# Antibody replacements against a Paenibacillus larvae fibronectin type III domain-containing protein

Target sequence: MTLKWTPYDFDEKQVEPNYNVYRDGVIAKGVHKPFTTIESLQPNTEYAFKVSAADDNWGDLQFSDEIKVKTK

Starting Fv and first template, numbered sequentially along each chain: VH: EVQLVESGGGLVQPGGSLRLSCAASGFTVSTYRIHWVRQAPGKGLEWVASILARRGSTYYADSVKGRFTISADTSKNTAYLQMNSLRAEDTAVYYCARRAYEGATALEYWGQGTLVTVSS VL: DIQMTQSPSSLSASVGDRVTITCRASQSIADFLAWYQQKPGKAPKLLIYSATSLQSGVPSRFSGSRSGTDFTLTISSLQPEDFATYYCQQYFNGILTFGQGTKVEIK

Backbone model:
């Protein structure tokens, strides 16, 4: 499954964009792009995803709205 | 060539203070997060604190919070660890370290360390 | 507080042995894990970052793997220069935590 979001406007001092991807409130992965592939999901299952823009030390700066999706 | 050189270690009594320096070369100290990591004699590694000076961003381990202050002086290309209210358990070799350029990279560059001994 | 439990604390091995060292995180840290090698009197050296990625200049006999909150460093064929102490370290969410270390000694 591919998850996409609106890029965060990082200030000029942050060299590389960092995003923390949360699945059902638990950190799933860190990525540098405003999209990712989520693997190993159960079929016909609802998941809640939330993404944060993160600082250079992977600390959460600002969270997205939660999005709920149901796999097929 | 990236280099980090620690200095300022020594013998100090409990309750005393000491300031460590991490002199950087080959890069601008304010643009990278600088970490302090310590190692008690015969013991493992313990992370202490970090600073990204251009953002004013600092983090501290619970064991040192309120007693240690990390800072940087860009004009001297040097990071500092001010250690106050020192205890015997603060005795260690103190390393400064830096991540590689990419944000997800762990600590790639390390200094040689400076010894702090807290003893009566 | 994220705690890293590393095991074993020490092991004895011969040149050519396959060596496996494990770390367990007390909560999910995704792939935010590194492995370091340290020899006596020296600063640590980075081996693995992002749980499985080999640092430039590190021999391919070193590898990292992840299963949930369990992380493994493997040395496929131990060499004389690999006798050292190894540390895992998590770097999620601004606070860094090292495992207790694993000393690999010559048998």
């Amino acid at each position: 499954m591919t998850l996409k979001w609106t890029p965060y406007d990082f200030d000029e001092k942050q060299v590389e964009p960092n995003y923390n991807v949360y699945r059902d409130g638990v950190i799933a992965k860190g990525v540098h792009k405003p999209f990712t592939t989520i693997e190993s999901l159960q079929p016909n299952t609802e998941y809640a995803f939330k993404v944060s823009a993160a600082d250079d030390n992977w600390g959460d700066l600002q969270f997205s709205d939660e999005i709920k999706v149901k796999t097929k | 060539e990236v280099q980090l050189v620690e200095s300022g270690g020594g013998l100090v009594q409990p309750g005393g203070s000491l300031r460590l320096s991490c002199a950087a070369s080959g890069f601008t100290v304010s643009t990278y997060r600088i970490h302090w990591v310590r190692q008690a004699p015969g013991k493992g590694l313990e992370w202490v604190a970090s600073i990204l000076a251009r953002r004013g961003s600092t983090y501290y381990a619970d064991s040192v919070k309120g007693r240690f202050t990390i800072s940087a002086d860009t004009s001297k290309n040097t990071a500092y660890l001010q250690m106050n209210s020192l205890r015997a358990e603060d005795t260690a070799v103190y390393y400064c370290a830096r991540r590689a350029y990419e944000g997800a990279t762990a600590l790639e560059y390390w200094g040689q360390g400076t010894l702090v001994t807290v003893s009566s | 507080d994220i705690q890293m439990t590393q095991s074993p604390s020490s092991l004895s091995a011969s040149v050519g042995d396959r060596v496996t060292i494990t770390c367990r995180a007390s909560q999910s840290i995704a792939d935010f894990l590194a492995w370091y090698q340290q020899k006596p009197g020296k600063a640590p050296k980075l081996l693995i970052y992002s749980a499985t990625s080999l640092q430039s200049g590190v021999p391919s006999r070193f590898s990292g793997s992840r299963s949930g909150t369990d992380f493994t460093l493997t040395i496929s064929s131990l060499q004389p220069e690999d006798f050292a102490t190894y540390y895992c370290q998590q770097y999620f969410n601004g606070i860094l935590t090292f495992g207790q270390g694993t000393k690999v000694e010559i048998k």

Every structure and effect described here comes from computation, not measurement.

## VH R54Y, VH Y101L, VL F92M

True or false: these replacements would cost the Fv some predicted binding.

Result: True. In the template, VH Arg54 hydrogen-bonds to target Lys13, VL Phe92 rests against target Ile27, and VH Tyr101 has no steady partner. The mutant cannot be placed reliably, so the cause is uncertain.

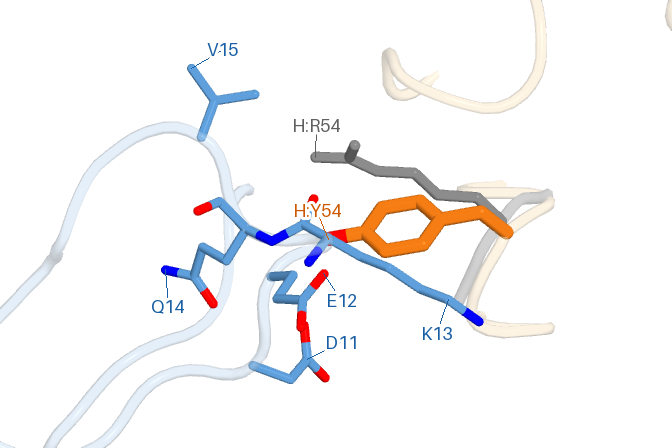
VH R54Y overlaid on the template pose near target Lys13, with the old side chain gray, the new orange and the target blue. Throughout, dashed lines are the polar contacts of just the one model drawn; the text follows the consensus of the predictions, so the two can differ.

## VH S50N, VH G103Q, VL G94L, VL L96F

Could you assess whether these replacements make a better or worse predicted binder?

Result: A much worse one, with no dependable pose. VL Gly94 in the template hydrogen-bonds through its backbone to target Asn57, which VH Ser50 and VL Leu96 graze. VH Gly103 brushes target Glu16 and Trp58. Every replacement adds bulk, so crowding is plausible.

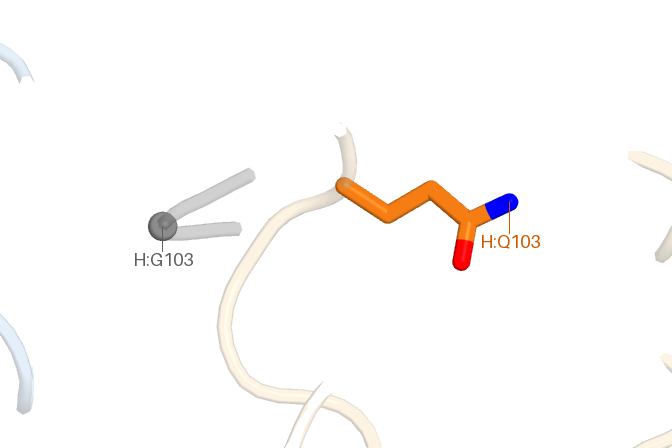
VH G103Q overlaid on the template pose, with no target residue close enough to draw.

## VH R33K, VH L52I, VH A104Y, VL S28Y

Briefly: these replacements and predicted binding?

Result: They impair it severely. In the template, VH Arg33 forms a salt bridge with target Asp56, VH Leu52 lies against that aspartate, and VL Ser28 hydrogen-bonds to target Ile27's backbone. VH Ala104 has no steady contact. The mutant's pose is too uncertain to assign blame.

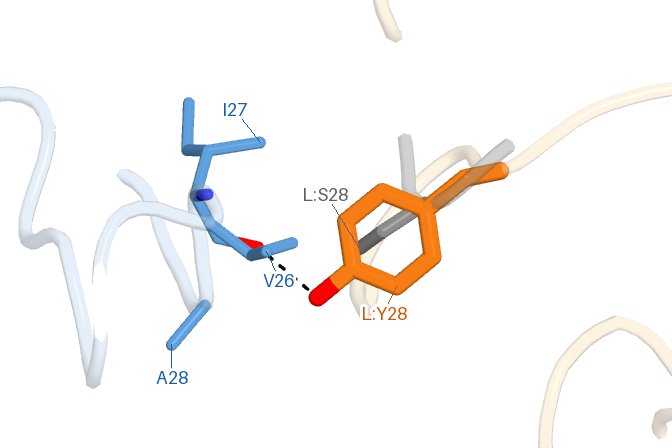
VL S28Y beside target Val26, Ile27 and Ala28.

## VH R33S, VH A104L, VL S28A, VL N93R

True or false: these replacements would weaken predicted binding.

Result: False; it improves. VH Leu104 reaches target Gly30 and Trp58, a hydrophobic contact alanine lacks. VL Arg93 turns a glancing contact into a hydrogen bond with target Tyr22 and a salt bridge with Asp60. Together these may outweigh losing VH Arg33's salt bridge and VL Ser28's hydrogen bond. This mutant becomes the template.

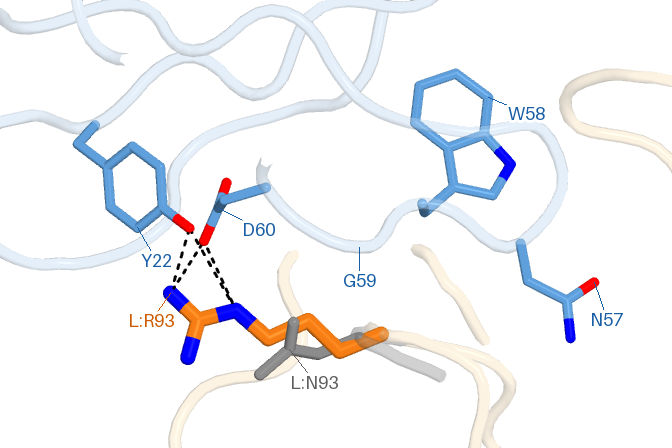
VL N93R among target Tyr22, Asn57, Trp58 and Asp60.

## VH Y59T, VH T105P, VL Y91H

Would you expect a better or worse binder from these replacements?

Result: A better one is predicted. VH Pro105 lays its nonpolar ring against target Trp58, where threonine has no steady contact. VH Thr59 gives up tyrosine's hydrogen bond to target Asp55, and VL His91 loses a faint touch on target Asn57. Elsewhere, VH Arg54 gains hydrogen bonds to the backbone of target Glu12 and Lys13. No replacement is isolated, and all three join the template.

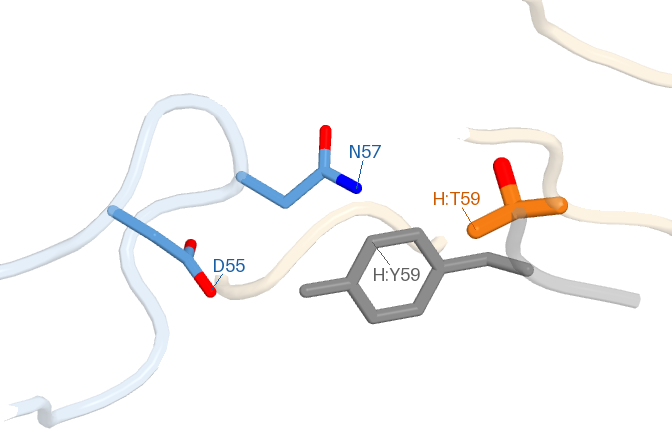
VH Y59T near target Asp55 and Asn57.

## VH E108D

Briefly: VH E108D and predicted binding?

Result: It improves greatly, although neither acid steadily contacts the target. The shorter side chain may act by resettling CDR-H3. VH Arg99 trades a salt bridge with target Glu16 for a hydrogen bond to Asp56's backbone, and VH Tyr101 now meets target Val15. The template takes on VH Asp108.

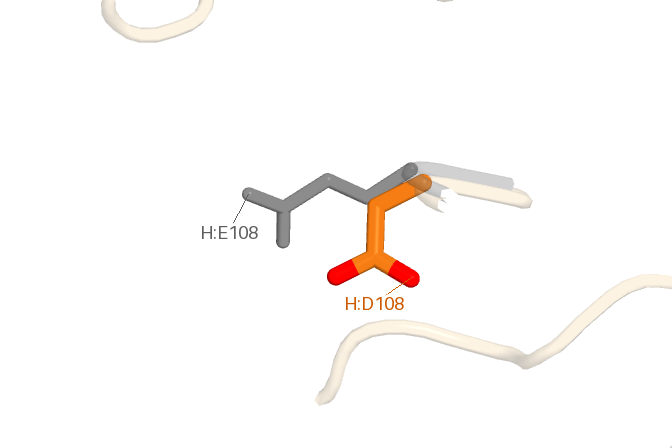
VH E108D, with no target residue close enough to draw.

## VL I29F, VL A30S, VL F92Y, VL G94R

True or false: these replacements would cost predicted binding.

Result: True, a great deal. VL Ala30 covers target Ile27, Ala28 and Lys29, whereas the more polar serine keeps only Lys29. VL Arg94 loses glycine's backbone hydrogen bond to target Asn57, while VL positions 29 and 92 contact Ile27 as before. The pose shifts, and VH Arg55 loses its salt bridge to target Asp56, suggesting a disturbance across both chains.

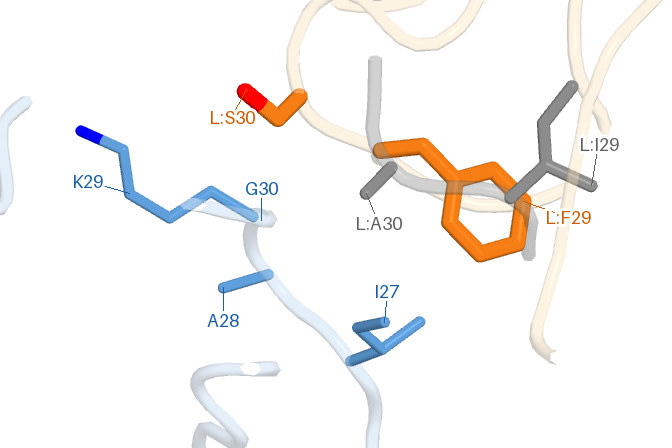
VL A30S and I29F beside target Ile27 through Gly30.

## VH L52Y

Could you judge whether VH L52Y makes a better or worse predicted binder?

Result: Neither; it stays comparable. Tyrosine keeps leucine's contacts with target Val15 and Asp56 and adds a hydrogen bond to Lys13's backbone. VH Arg54 loses its own bond to that backbone, so the changes may cancel. The template keeps leucine.

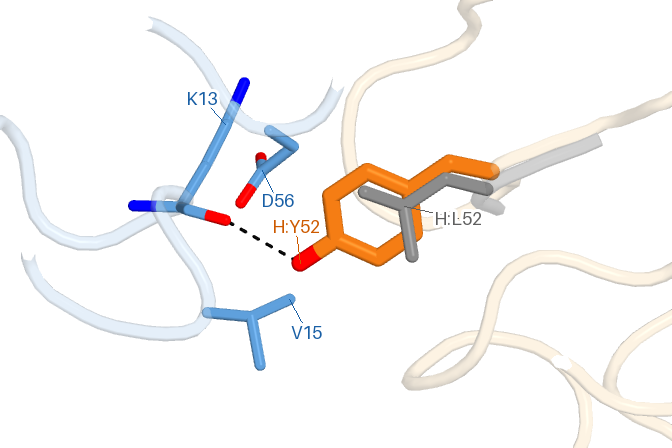
VH L52Y among target Lys13, Val15 and Asp56.

## VH R55Y, VH L104A, VL A28S

Briefly: these replacements and predicted binding?

Result: They impair it sharply, leaving no trustworthy pose. Neutral tyrosine cannot reproduce VH Arg55's salt bridges with target Asp11 and Asp56, and alanine probably cannot match VH Leu104's reach to Gly30 and Trp58. Either loss could matter. VL Ala28 only skims target Val26 and Ile27 in the template.

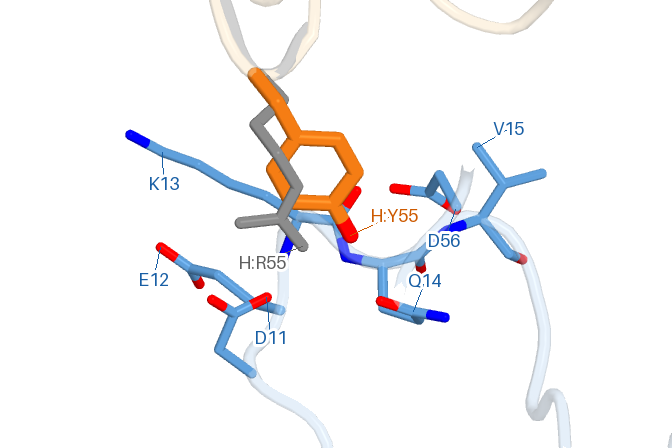
VH R55Y overlaid on the template pose near target Asp11, Lys13 and Asp56.

## VL G94T

True or false: VL G94T would weaken predicted binding.

Result: False; it is retained. Threonine rests against target Asn57 in place of glycine's backbone hydrogen bond, and VL Arg93 gains a bond to target Trp58's backbone. A small side chain seems tolerable, though the template stays unchanged.

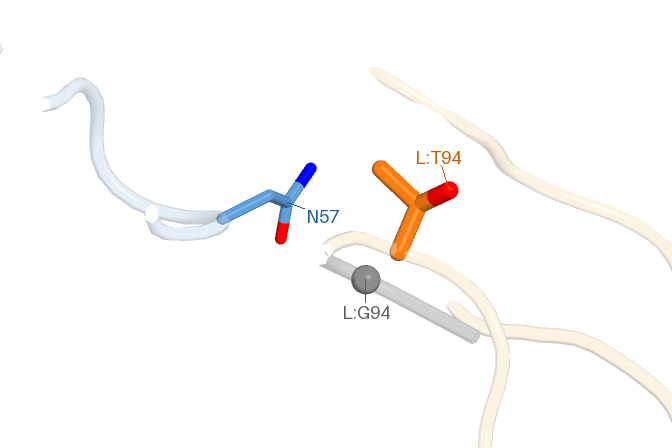
VL G94T beside target Asn57.

## VL F92Y

Do you expect a better or worse binder from VL F92Y alone?

Result: Neither, by prediction. Both rings lie against target Ile27, and the hydroxyl finds no bonding partner on the target. VL Arg93 loses its backbone bond to target Asn57 without evident cost. This replacement alone does not explain the earlier drop, and the template keeps phenylalanine.

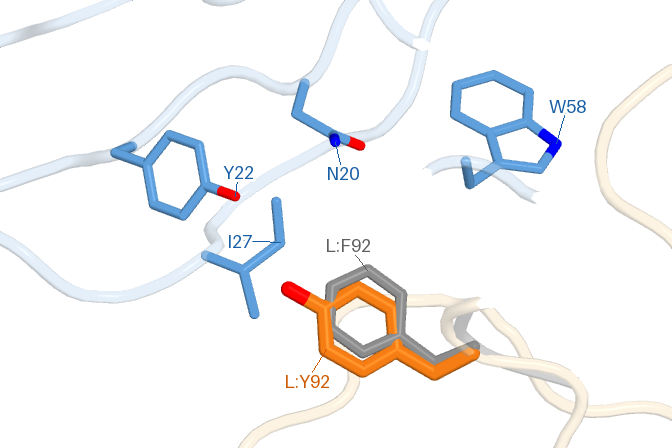
VL F92Y near target Asn20, Tyr22, Ile27 and Trp58.

## VL R93T

Briefly: VL R93T and predicted binding?

Result: Little effect. Threonine gives up arginine's bonds to target Tyr22, Asn57 and Asp60 and merely brushes Asn57 and Trp58. The contacts do not explain this tolerance, though exposed polar bonds often add little because water competes for them. The template keeps arginine.

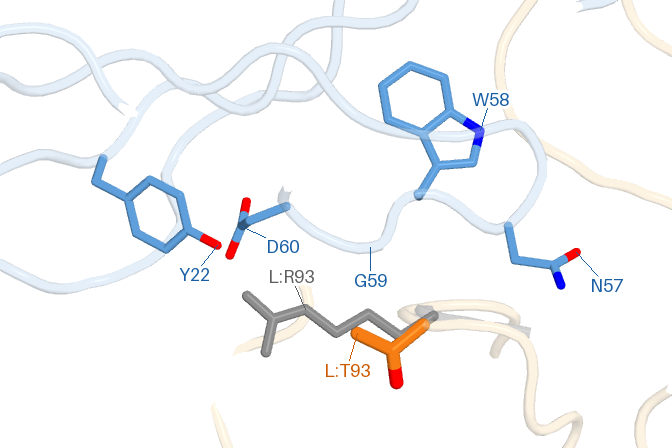
VL R93T near target Tyr22, Asn57, Trp58 and Asp60.

## VH T31I, VH R99K, VH P105I

True or false: these replacements would reduce predicted binding.

Result: True, markedly. VH Lys99 pairs with target Glu16 instead of bonding to Asp56's backbone, reversing the switch seen with VH E108D. VH Ile105 still meets target Trp58 but lacks proline's rigidity, and VH position 31 still grazes target Val15. VL Phe92 loses target Ile27, so an altered CDR-H3 may unsettle the wider interface.

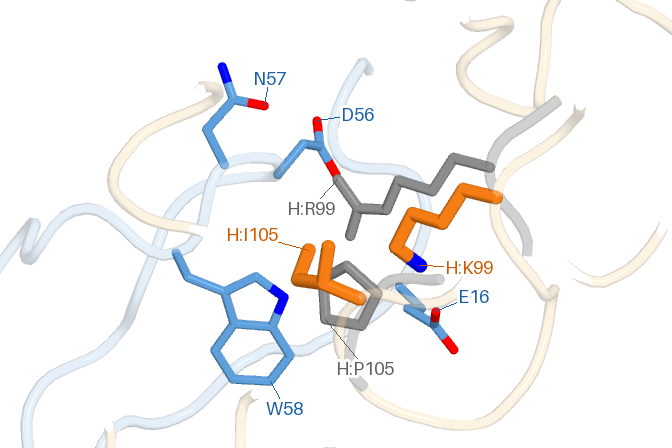
VH R99K and P105I near target Glu16, Asp56 and Trp58.

## VH E102D, VL A28S, VL F92L, VL R93N

Could you assess whether these replacements make a better or worse predicted binder?

Result: A worse one. VL Leu92 hardly reaches target Ile27, and VL Asn93 loses target Tyr22 and Asp60. VL Ser28 regains its bond to Ile27's backbone, while VH position 102 still lacks steady contact. Since VL R93T is tolerated, losing the aromatic ring is a plausible but unproven cause.

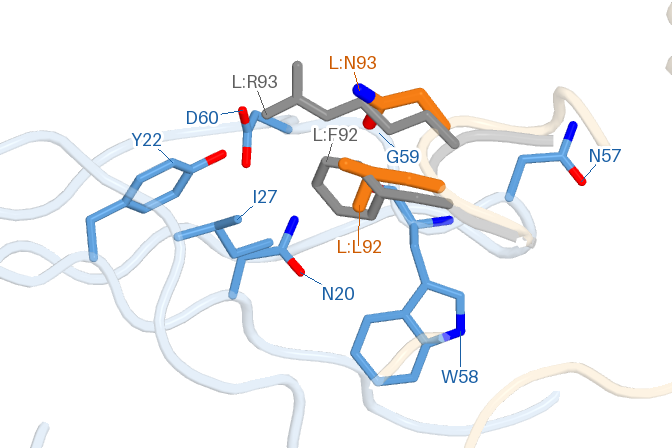
VL R93N and F92L near target Tyr22, Ile27, Asn57 and Asp60.

## VH R54Q, VL F32W, VL F92W

Briefly: these replacements and predicted binding?

Result: No appreciable effect. VL Trp32 extends phenylalanine's coverage of target Gly30 and Trp58 to Ile27 and Lys29, and VL Trp92 keeps Ile27. VH Gln54 holds target Lys13 but loses Glu12, and VH Arg55 loses its bridge to target Asp56. Gains and losses may balance, and the template stands.

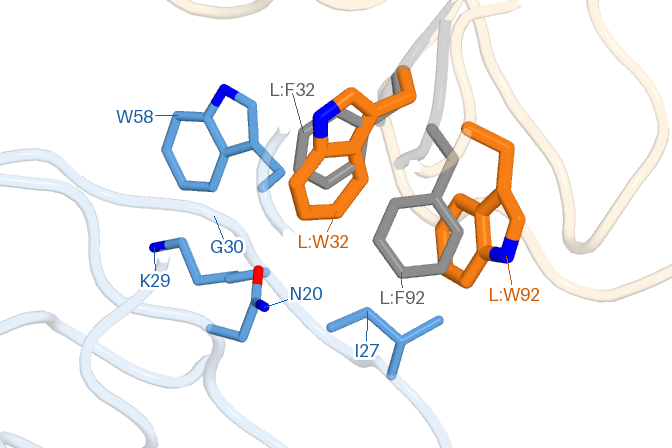
VL F32W and F92W near target Ile27, Lys29, Gly30 and Trp58.

## VL I29V

True or false: VL I29V would cost predicted binding.

Result: False; it is retained. Both side chains only graze target Ile27, so one methyl group probably matters little. The template keeps isoleucine.

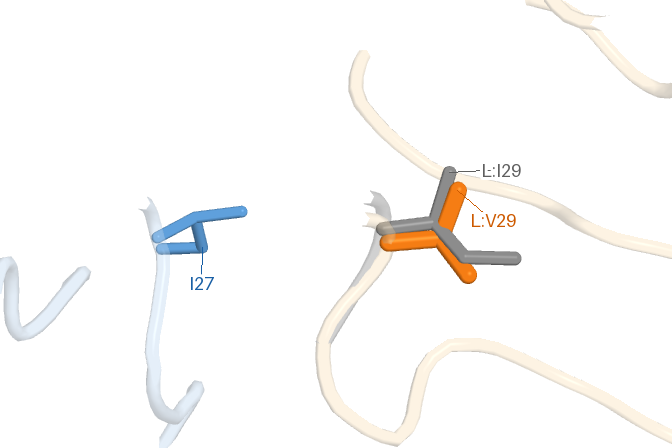
VL I29V beside target Ile27.

## What this target favors

The best design carries VH R33S, Y59T, A104L, T105P and E108D with VL S28A, Y91H and N93R. It has a confidently modelled interface and far better predicted binding than the starting Fv.

Final sequences: VH: EVQLVESGGGLVQPGGSLRLSCAASGFTVSTYSIHWVRQAPGKGLEWVASILARRGSTTYADSVKGRFTISADTSKNTAYLQMNSLRAEDTAVYYCARRAYEGLPALDYWGQGTLVTVSS VL: DIQMTQSPSSLSASVGDRVTITCRASQAIADFLAWYQQKPGKAPKLLIYSATSLQSGVPSRFSGSRSGTDFTLTISSLQPEDFATYYCQQHFRGILTFGQGTKVEIK

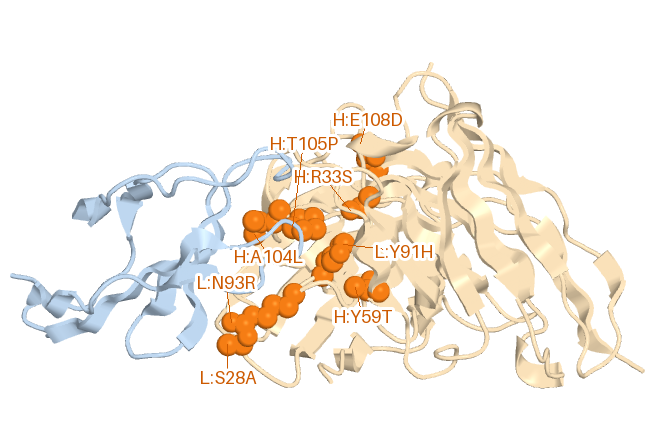
The final complex, with the target pale blue, the binder pale orange and the changed side chains as orange spheres.

The predictions favor nonpolar cover for target Ile27 through Gly30 and Trp58. VH Leu104 and Pro105 supply it alongside a small VL Ala30 and aromatic rings at VL 32 and 92. Near target Val15, VH 52 accepts leucine or tyrosine.

On the polar side, they favor VH Arg55 between target Asp11 and Asp56, VH Arg99 at Asp56's backbone, and a hydrogen-bond donor at VH 54 for Lys13. VH Asp108 gives the only gain traced to a single replacement, apparently indirectly. VL Arg93's salt bridge seems dispensable.

The predictions discourage large side chains at VL 94, nonaromatic ones at VL 92, and giving up VH Arg55, Arg99, Leu104 or Pro105. Each warning comes from mutants with several replacements, so individual blame remains an inference.